Designing a nanobody against a Lewinellaceae glyoxalase-family protein

The target is a glyoxalase/fosfomycin resistance/dioxygenase domain-containing protein from Lewinellaceae.

Target sequence, possibly one domain of the protein: MTESTINPAMATRWIEIPVSDFDRGKQFYEQVFQTDIEVIELGDLRMGTFKDSSVAICHHPQFYFPAKEGMIVYFKAAEDMEAMQNRVVAAGGEILIPWRVISPEQGSMALFLDSEGNRVGVRS

Starting nanobody, numbered sequentially rather than by an antibody scheme: QVQLQESGGGLVQPGGSLRLSCAASGTGSGFIAAGWYRQAPGKERELVASIMSNGAIAYAESVEGRFTISRDNVKNTLYLQMNSLKPEDTAMYYCRDFVTKSWGQGTQVTVSS

Predicted starting complex, target first:
């Protein structure tokens, strides 16, 4: 039995990343992950859905608040992590744990602060 | 893959009411984040009501106070209650699951002048 057999109850269905400045957050994630974000907006809601994924950035003054503390999501690391880390800094984020090996069995990881103040990770 | 099907459209007089339903089959999200769009002939499809995972609800100004979006997670169904209907509400109405990015086939609403 391997990690390819996911408990259906624990399968990830949707991830929302709160942003306090939608345009800044959109620019950050598009630059860092080199992807397109579709904008959905109505009233006070602005949401950006990532192409080919179940991830969104979300802005609403009453419901979405970026935070440094709490749950951390780890996305797939880039092929060139030096370049990705440079994009994080250039886009207004901060490297908290530079790309490093966890163990031979667990692979590598990095942790950064996005432009909004959320902690976000990447892993191999 | 999820399949979405709207129902509840029809012909109604101005001032009338309709309740649209959007049923999901297959492996859906339960409408964790979803909305209703409409498209009048010759116009672009527009989002008129949305509901998010945390309960945030928003409406287009043209329908606020008249339309109510809701969902029933047990029945896996998204609803749009439309009251005080006007001729300008005439359109094809579509549901969309924002998580799966799926669209319904649409249901026609016609408000006779």
């Amino acid at each position: 039995m391997t990690e390819s057999t996911i408990n259906p109850a624990m399968a990830t269905r949707w991830i929302e990343i709160p942003v306090s400045d939608f345009d800044r957050g959109k620019q950050f994630y598009e630059q860092v992950f080199q992807t397109d974000i579709e904008v959905i907006e109505l009233g006070d809601l602005r949401m950006g859905t990532f192409k080919d994924s179940s991830v969104a950035i979300c802005h609403h003054p009453q419901f979405y608040f970026p935070a440094k503390e709490g749950m951390i999501v780890y996305f797939k690391a880039a092929e060139d992590m030096e370049a990705m880390q440079n994009r994080v800094v250039a886009a207004g984020g901060e490297i908290l744990i530079p790309w490093r090996v966890i163990s031979p069995e667990q692979g590598s990881m990095a942790l950064f602060l996005d432009s909004e103040g959320n902690r976000v990770g990447v892993r191999s | 893959q999820v399949q979405l099907q709207e129902s509840g459209g029809g012909l109604v007089q101005p001032g009338g009411s309709l309740r649209l339903s959007c049923a999901a089959s297959g492996t859906g999200s339960g409408f964790i984040a979803a909305g209703w769009y409409r498209q009048a002939p010759g116009k672009e499809r527009e989002l008129v009501a949305s509901i998010m995972s945390n309960g945030a609800i928003a409406y287009a100004e043209s329908v606020e106070g008249r339309f109510t979006i809701s969902r029933d997670n047990v029945k896996n169904t998204l609803y749009l209650q439309m009251n005080s209907l006007k001729p300008e509400d005439t359109a094809m109405y579509y549901c969309r699951d924002f998580v799966t990015k799926s669209w319904g086939q649409g249901t026609q609403v016609t408000v006779s002048s």

All structures and binding outcomes here are computational predictions, and none has been measured.

What happens when the binder takes I32D+V99A, in CDR1 and CDR3? The pair is computed to be favorable. Both positions still lie against the target's Trp14, and the smaller Ala99 adds a backbone hydrogen bond to target Ser54. Binder Ser29 and Lys101 gain backbone-mediated hydrogen bonds to target Arg13 and Phe50, while binder Asn54 loses its packing against target Tyr64. Less bulk may let the loops settle closer, though neither swap can be credited alone. This design becomes the baseline.

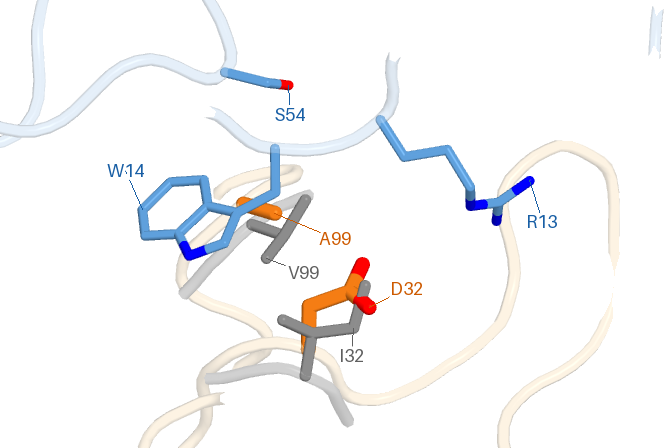
I32D+V99A near target Arg13, Trp14 and Ser54, with old side chains gray, new ones orange and target residues blue. Here and below, any dashes link polar atoms that lie close in one sampled model; only those that persist from model to model count as bonds in the text.

How does S53Y fare in CDR2? It is computed to be unfavorable. The binder's Ser53 hydrogen-bonds to target Glu16, whereas tyrosine finds no lasting contact. It also has a hydroxyl, but the ring probably carries that group too far out. The serine stays.

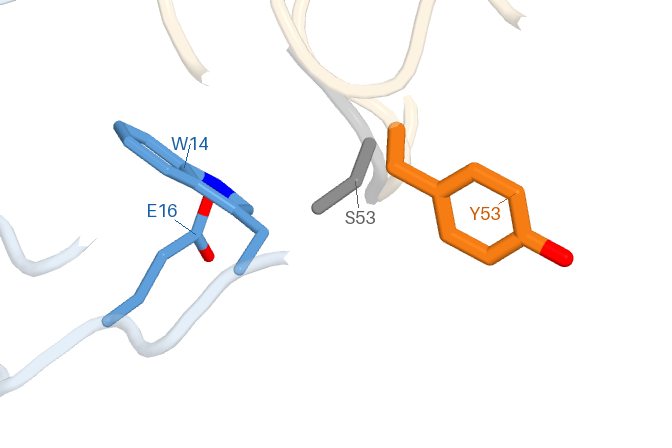
S53Y beside target Trp14 and Glu16.

What does A99L do to the baseline? The swap is computed to be strongly unfavorable. Leucine touches target Arg13, Trp14 and Ser54, but the backbone bond to Ser54 disappears. Binder Asp32 also leaves Trp14, and binder Lys101 loses its bond to the backbone of target Ser53. The larger side chain seems to prop the loops away from the surface, so Ala99 is kept.

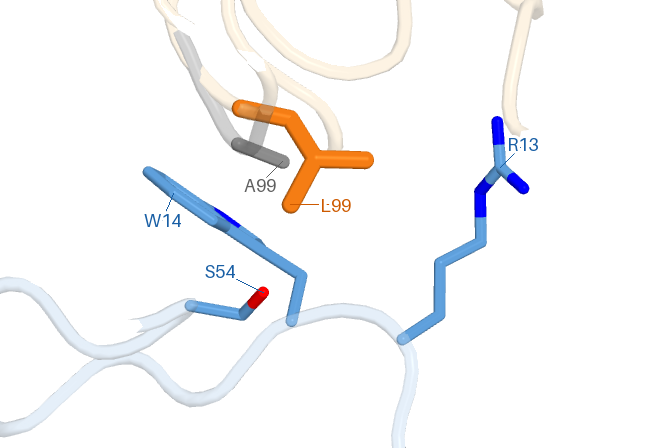
A99L with target Arg13, Trp14 and Ser54.

And Y59D+A99Y, in CDR2 and CDR3? This step is computed to be highly unfavorable, and the complex can no longer be modelled reliably. In the baseline, binder Tyr59 only grazes target Leu42, while Ala99 sits against target Trp14 and Ser54. Crowding at 99 would fit the leucine result, but the new charge at 59 may contribute. Both swaps are dropped.

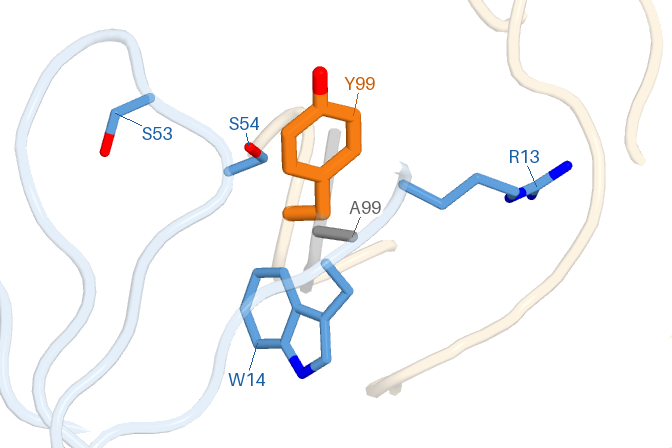
A99Y with target Arg13, Trp14, Ser53 and Ser54.

Suppose D32I+A56L restores the original isoleucine and enlarges a CDR2 side chain: what follows? The result is computed to be about neutral. Ile32 touches target Arg13 as well as Trp14, and Leu56 extends alanine's contact with target Phe63 to Leu45 and His60. Meanwhile, binder Ser29 loses its bond to Arg13 and binder Asn54 slips off Phe63. Gains and losses may cancel, and the baseline stands.

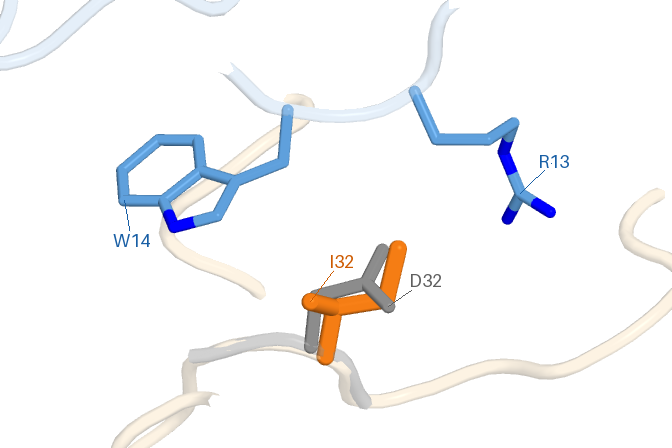
D32I next to target Arg13 and Trp14.

What about D32T+A99D? Together they are computed to be unfavorable. Both binder positions stay against target Trp14, and Asp99 hydrogen-bonds to target Ser54 in place of alanine's backbone bond. The link from binder Ser29 to target Arg13 is lost. Stripping water from a carboxylate beside tryptophan could be costly, although Thr32 may share the blame. Neither swap is retained.

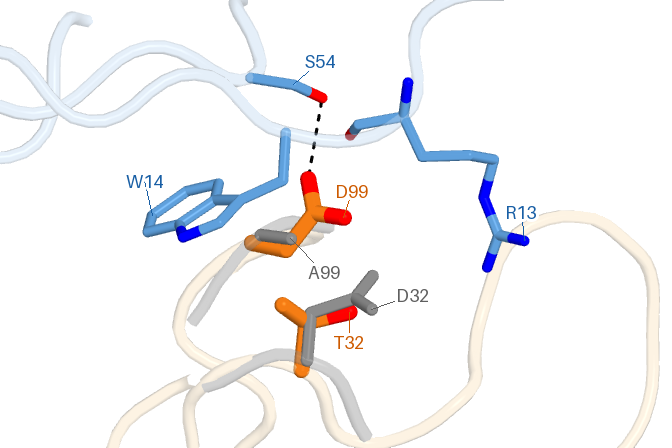
D32T+A99D around target Arg13, Trp14 and Ser54.

How does CDR2 respond to N54P? The change is computed to be roughly neutral. The binder's Asn54 touches target Phe63 and hydrogen-bonds to Tyr64, whereas proline rests against both rings without that bond. Binder Ser29 also lets go of target Arg13. Nonpolar contact apparently can stand in for the hydrogen bond here, but with no gain, the baseline keeps asparagine.

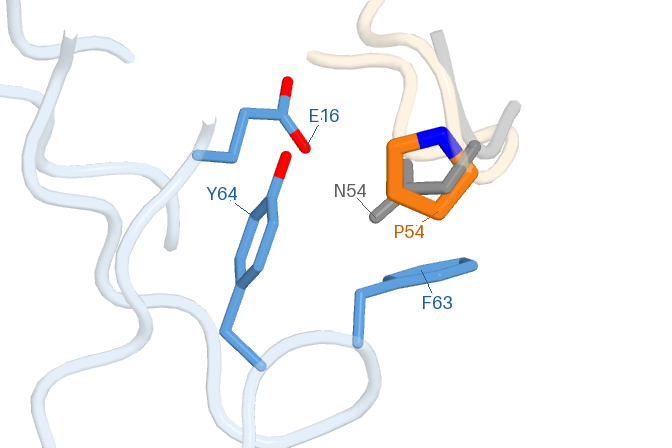
N54P near target Glu16, Phe63 and Tyr64.

What comes of S29M+F98S, in CDR1 and CDR3? The combination is computed to be very unfavorable, with no trustworthy binding arrangement. In the baseline, binder Ser29 bonds to target Arg13 through the backbone, and Phe98 covers target Ile40 and Met47. A small polar serine is a poor match for that hydrophobic patch, which makes it the likelier cause, though this step cannot separate the swaps. Both are discarded.

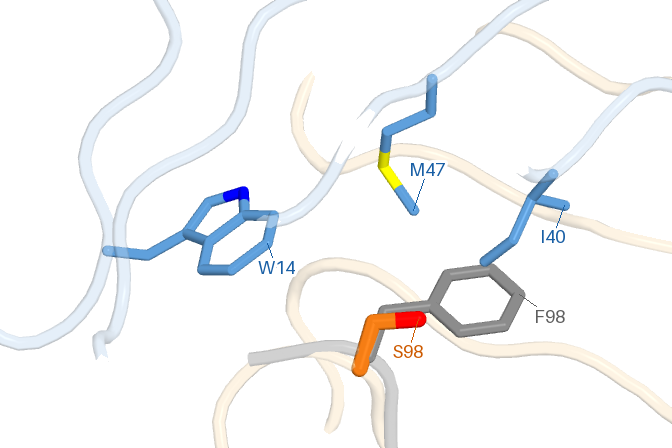
F98S with target Trp14, Ile40 and Met47.

Where does G28R+A99Y lead? It is computed to be strongly unfavorable. Binder Gly28 only brushes target Arg13, and arginine there brings positive charges together. Tyr99 touches target Arg13, Trp14 and Ser54 and bonds to the Arg13 backbone, but alanine's bond to Ser54 goes, as does binder Asp32's contact with Trp14. Repulsion and crowding are both plausible, and the baseline is unchanged.

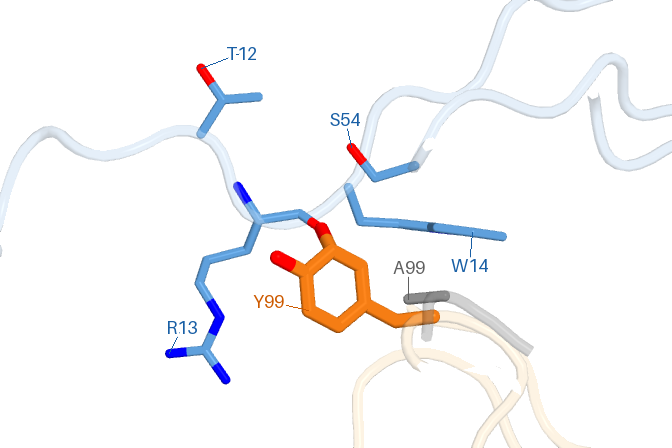
A99Y among target Thr12, Arg13, Trp14 and Ser54.

What is the effect of S29Y+K101M, in CDR1 and CDR3? These swaps are computed to be unfavorable. Tyr29 gives up serine's backbone bond to target Arg13 and hardly reaches that residue. Binder Lys101 hydrogen-bonds to the backbone of target Phe50 and Ser53, while methionine, lacking an amino group, lies against target Glu38, Ile40 and Thr49 instead. The new packing seems not to repay the lost bonds, so neither swap is kept.

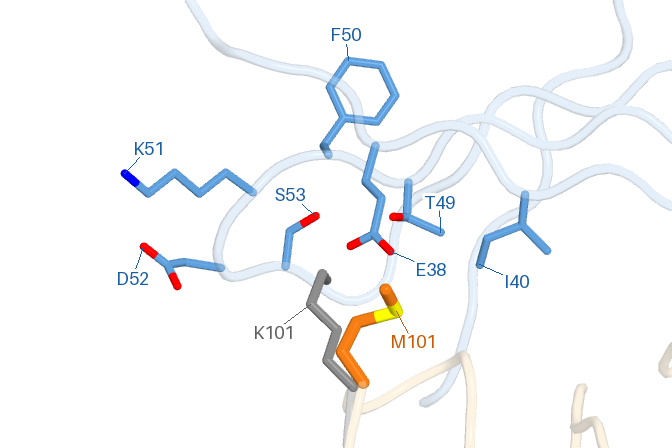
K101M with target Glu38, Ile40, Thr49, Phe50 and Ser53.

Does N54D, which keeps the shape but adds a charge, make a difference? It is computed to be unfavorable. Binder Asn54 touches target Phe63 and bonds to Tyr64, but aspartate has only faint contact with either. Since proline is tolerated, the missing hydrogen bond is unlikely to be the whole explanation. A negative charge probably sits poorly against these rings, and asparagine remains.

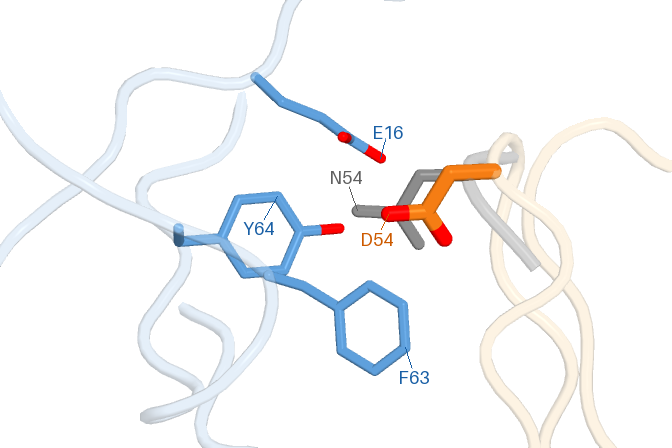
N54D beside target Glu16, Phe63 and Tyr64.

How about A58D, further along CDR2? This swap is computed to be favorable. Binder Ala58 touches only target Leu42. Aspartate keeps that contact, reaches Gly43, and hydrogen-bonds to the target's His60 and the backbone of its Asp44. These bonds appear to outweigh both the nearby like charge of Asp44 and the loss of binder Ser53's bond to target Glu16. That loss also suggests that S53Y suffers from more than a missing bond. Asp58 joins the baseline.

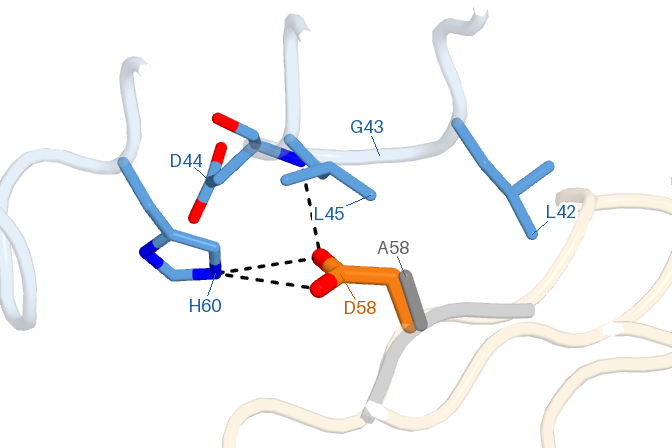
A58D with target Leu42, Gly43, Asp44, Leu45 and His60.

What if M52K goes into CDR2 of this baseline? The outcome is computed to be sharply unfavorable. Binder Met52 nestles against target Leu45 and Met47. Lysine keeps Leu45, forms a salt bridge with target Glu16, and touches and hydrogen-bonds to Tyr64. However, it abandons Met47, and binder Asp32 comes off target Trp14. Even a salt bridge may not pay for putting a charge in a hydrophobic spot. Methionine stays.

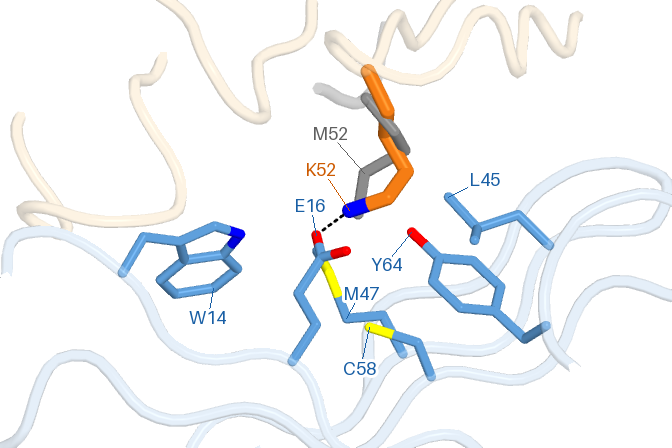
M52K amid target Trp14, Glu16, Leu45, Met47 and Tyr64.

How does G55S+F98S turn out? It is computed to be highly unfavorable, and the binder's placement becomes uncertain. Binder Gly55, in CDR2, only skims target Phe63, whereas Phe98 is the ring covering target Ile40 and Met47. A similar result with a different partner swap points toward F98S, though losing glycine's flexibility could matter too. The baseline holds.

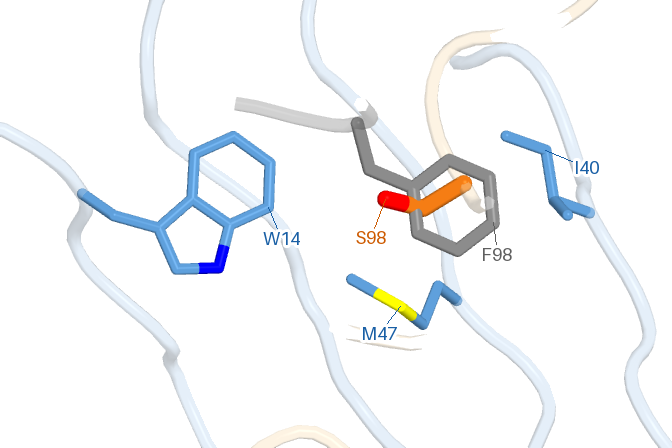
F98S near target Trp14, Ile40 and Met47.

What follows from A33M+Y59P, in CDR1 and CDR2? The pair is computed to be strongly unfavorable and yields no dependable model of the complex. Binder Ala33 lies against target Trp14, and Tyr59 makes glancing contact with target Leu42 and Gly43. Methionine may not fit beside the tryptophan, or proline may distort the backbone next to binder Asp58. Neither is carried forward.

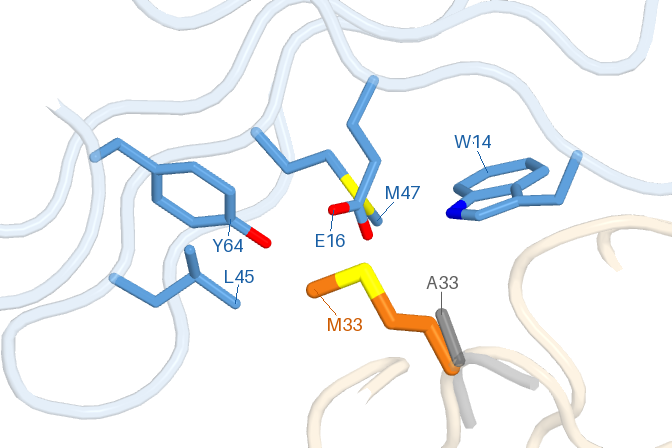
A33M with target Trp14, Glu16, Leu45, Met47 and Tyr64.

What do the aromatic rings of A33F+R96F bring? They are computed to be very unfavorable, again leaving the binding mode unresolved. One replaces the small binder alanine against target Trp14, and the other removes the CDR3 arginine that forms a salt bridge with target Glu38. Crowding, the lost charge pair or both could be responsible. Ala33 and Arg96 remain.

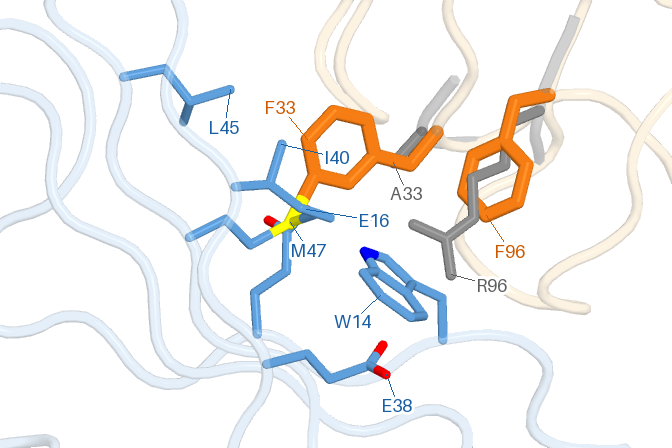
A33F+R96F with target Trp14, Glu16, Glu38, Ile40 and Met47.

And G30N+S50T, in CDR1 and CDR2? This step is computed to be favorable. Binder Gly30 has a backbone hydrogen bond to target Arg13, while asparagine lies against that residue instead, and binder Ser29's bond to it is lost. Ser50 scarcely meets target Leu42 and Leu45, but threonine, with its extra methyl group, makes real contact with both. Filling that hydrophobic gap may help, although the swaps are not tested separately. Both enter the baseline.

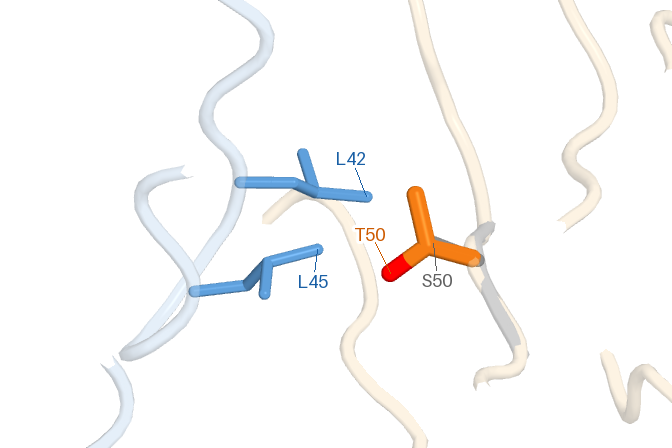
S50T against target Leu42 and Leu45.

What happens with F98G alone? Removing the ring is computed to be strongly unfavorable, and no reliable complex emerges. Glycine has no side chain to cover target Ile40 and Met47, and it may also loosen CDR3. This single swap supports the inference from both F98S steps that the binder relies on a large hydrophobic group here. Phe98 is kept.

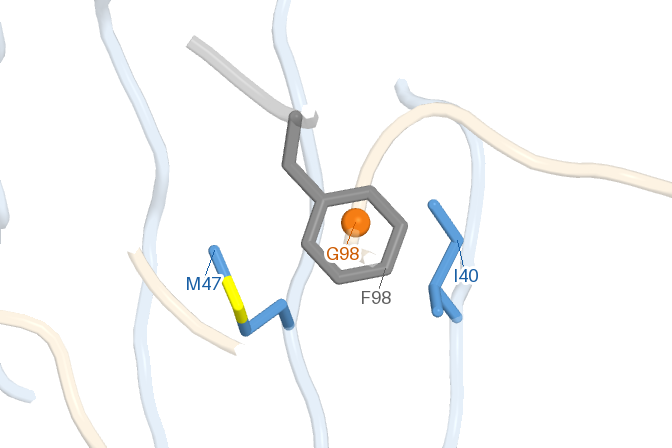
F98G opposite target Ile40 and Met47.

The best design overall carries G30N+I32D+S50T+A58D+V99A. It is computed to be far more favorable than the start, with a confidently predicted interface in which binder Asp32 also forms a salt bridge with target Arg13.

Final sequence: QVQLQESGGGLVQPGGSLRLSCAASGTGSNFDAAGWYRQAPGKERELVATIMSNGAIDYAESVEGRFTISRDNVKNTLYLQMNSLKPEDTAMYYCRDFATKSWGQGTQVTVSS

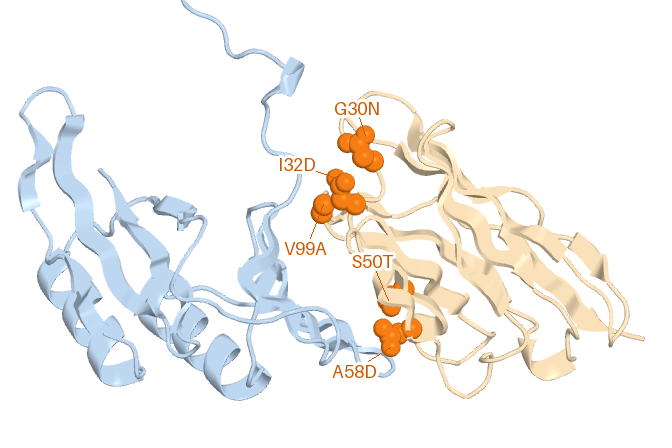
The whole final complex, with the target pale blue, the binder pale orange and side chains that differ from the start as orange spheres.

The predictions favor a binder that covers the target's hydrophobic strand residues with nonpolar side chains. Binder Phe98 covers target Ile40 and Met47, and Met52 covers Leu45 and Met47, with the clearest evidence coming from single swaps at these binder positions. Binder Thr50 and framework Leu47 extend the cover to target Leu42. Around target Trp14, small side chains are preferred: alanine at binder position 99 and, on evidence from paired swaps only, at 33. Against target Phe63 and Tyr64, binder position 54 accepts an uncharged asparagine or proline.

Charged groups are favored where they have suitable partners. Binder Asp58 bonds to target His60 and the Asp44 backbone. The best design also pairs binder Arg96 with target Glu38, Asp32 with target Arg13, and Lys101 with the backbone of target Phe50 and Ser53, although no step isolates their contributions.

The predictions argue against bulk at binder position 99, tyrosine at 53, lysine at 52, aspartate at 54 and removal of the ring at 98. New contacts, even a salt bridge, tend not to help when they displace the packing already in place.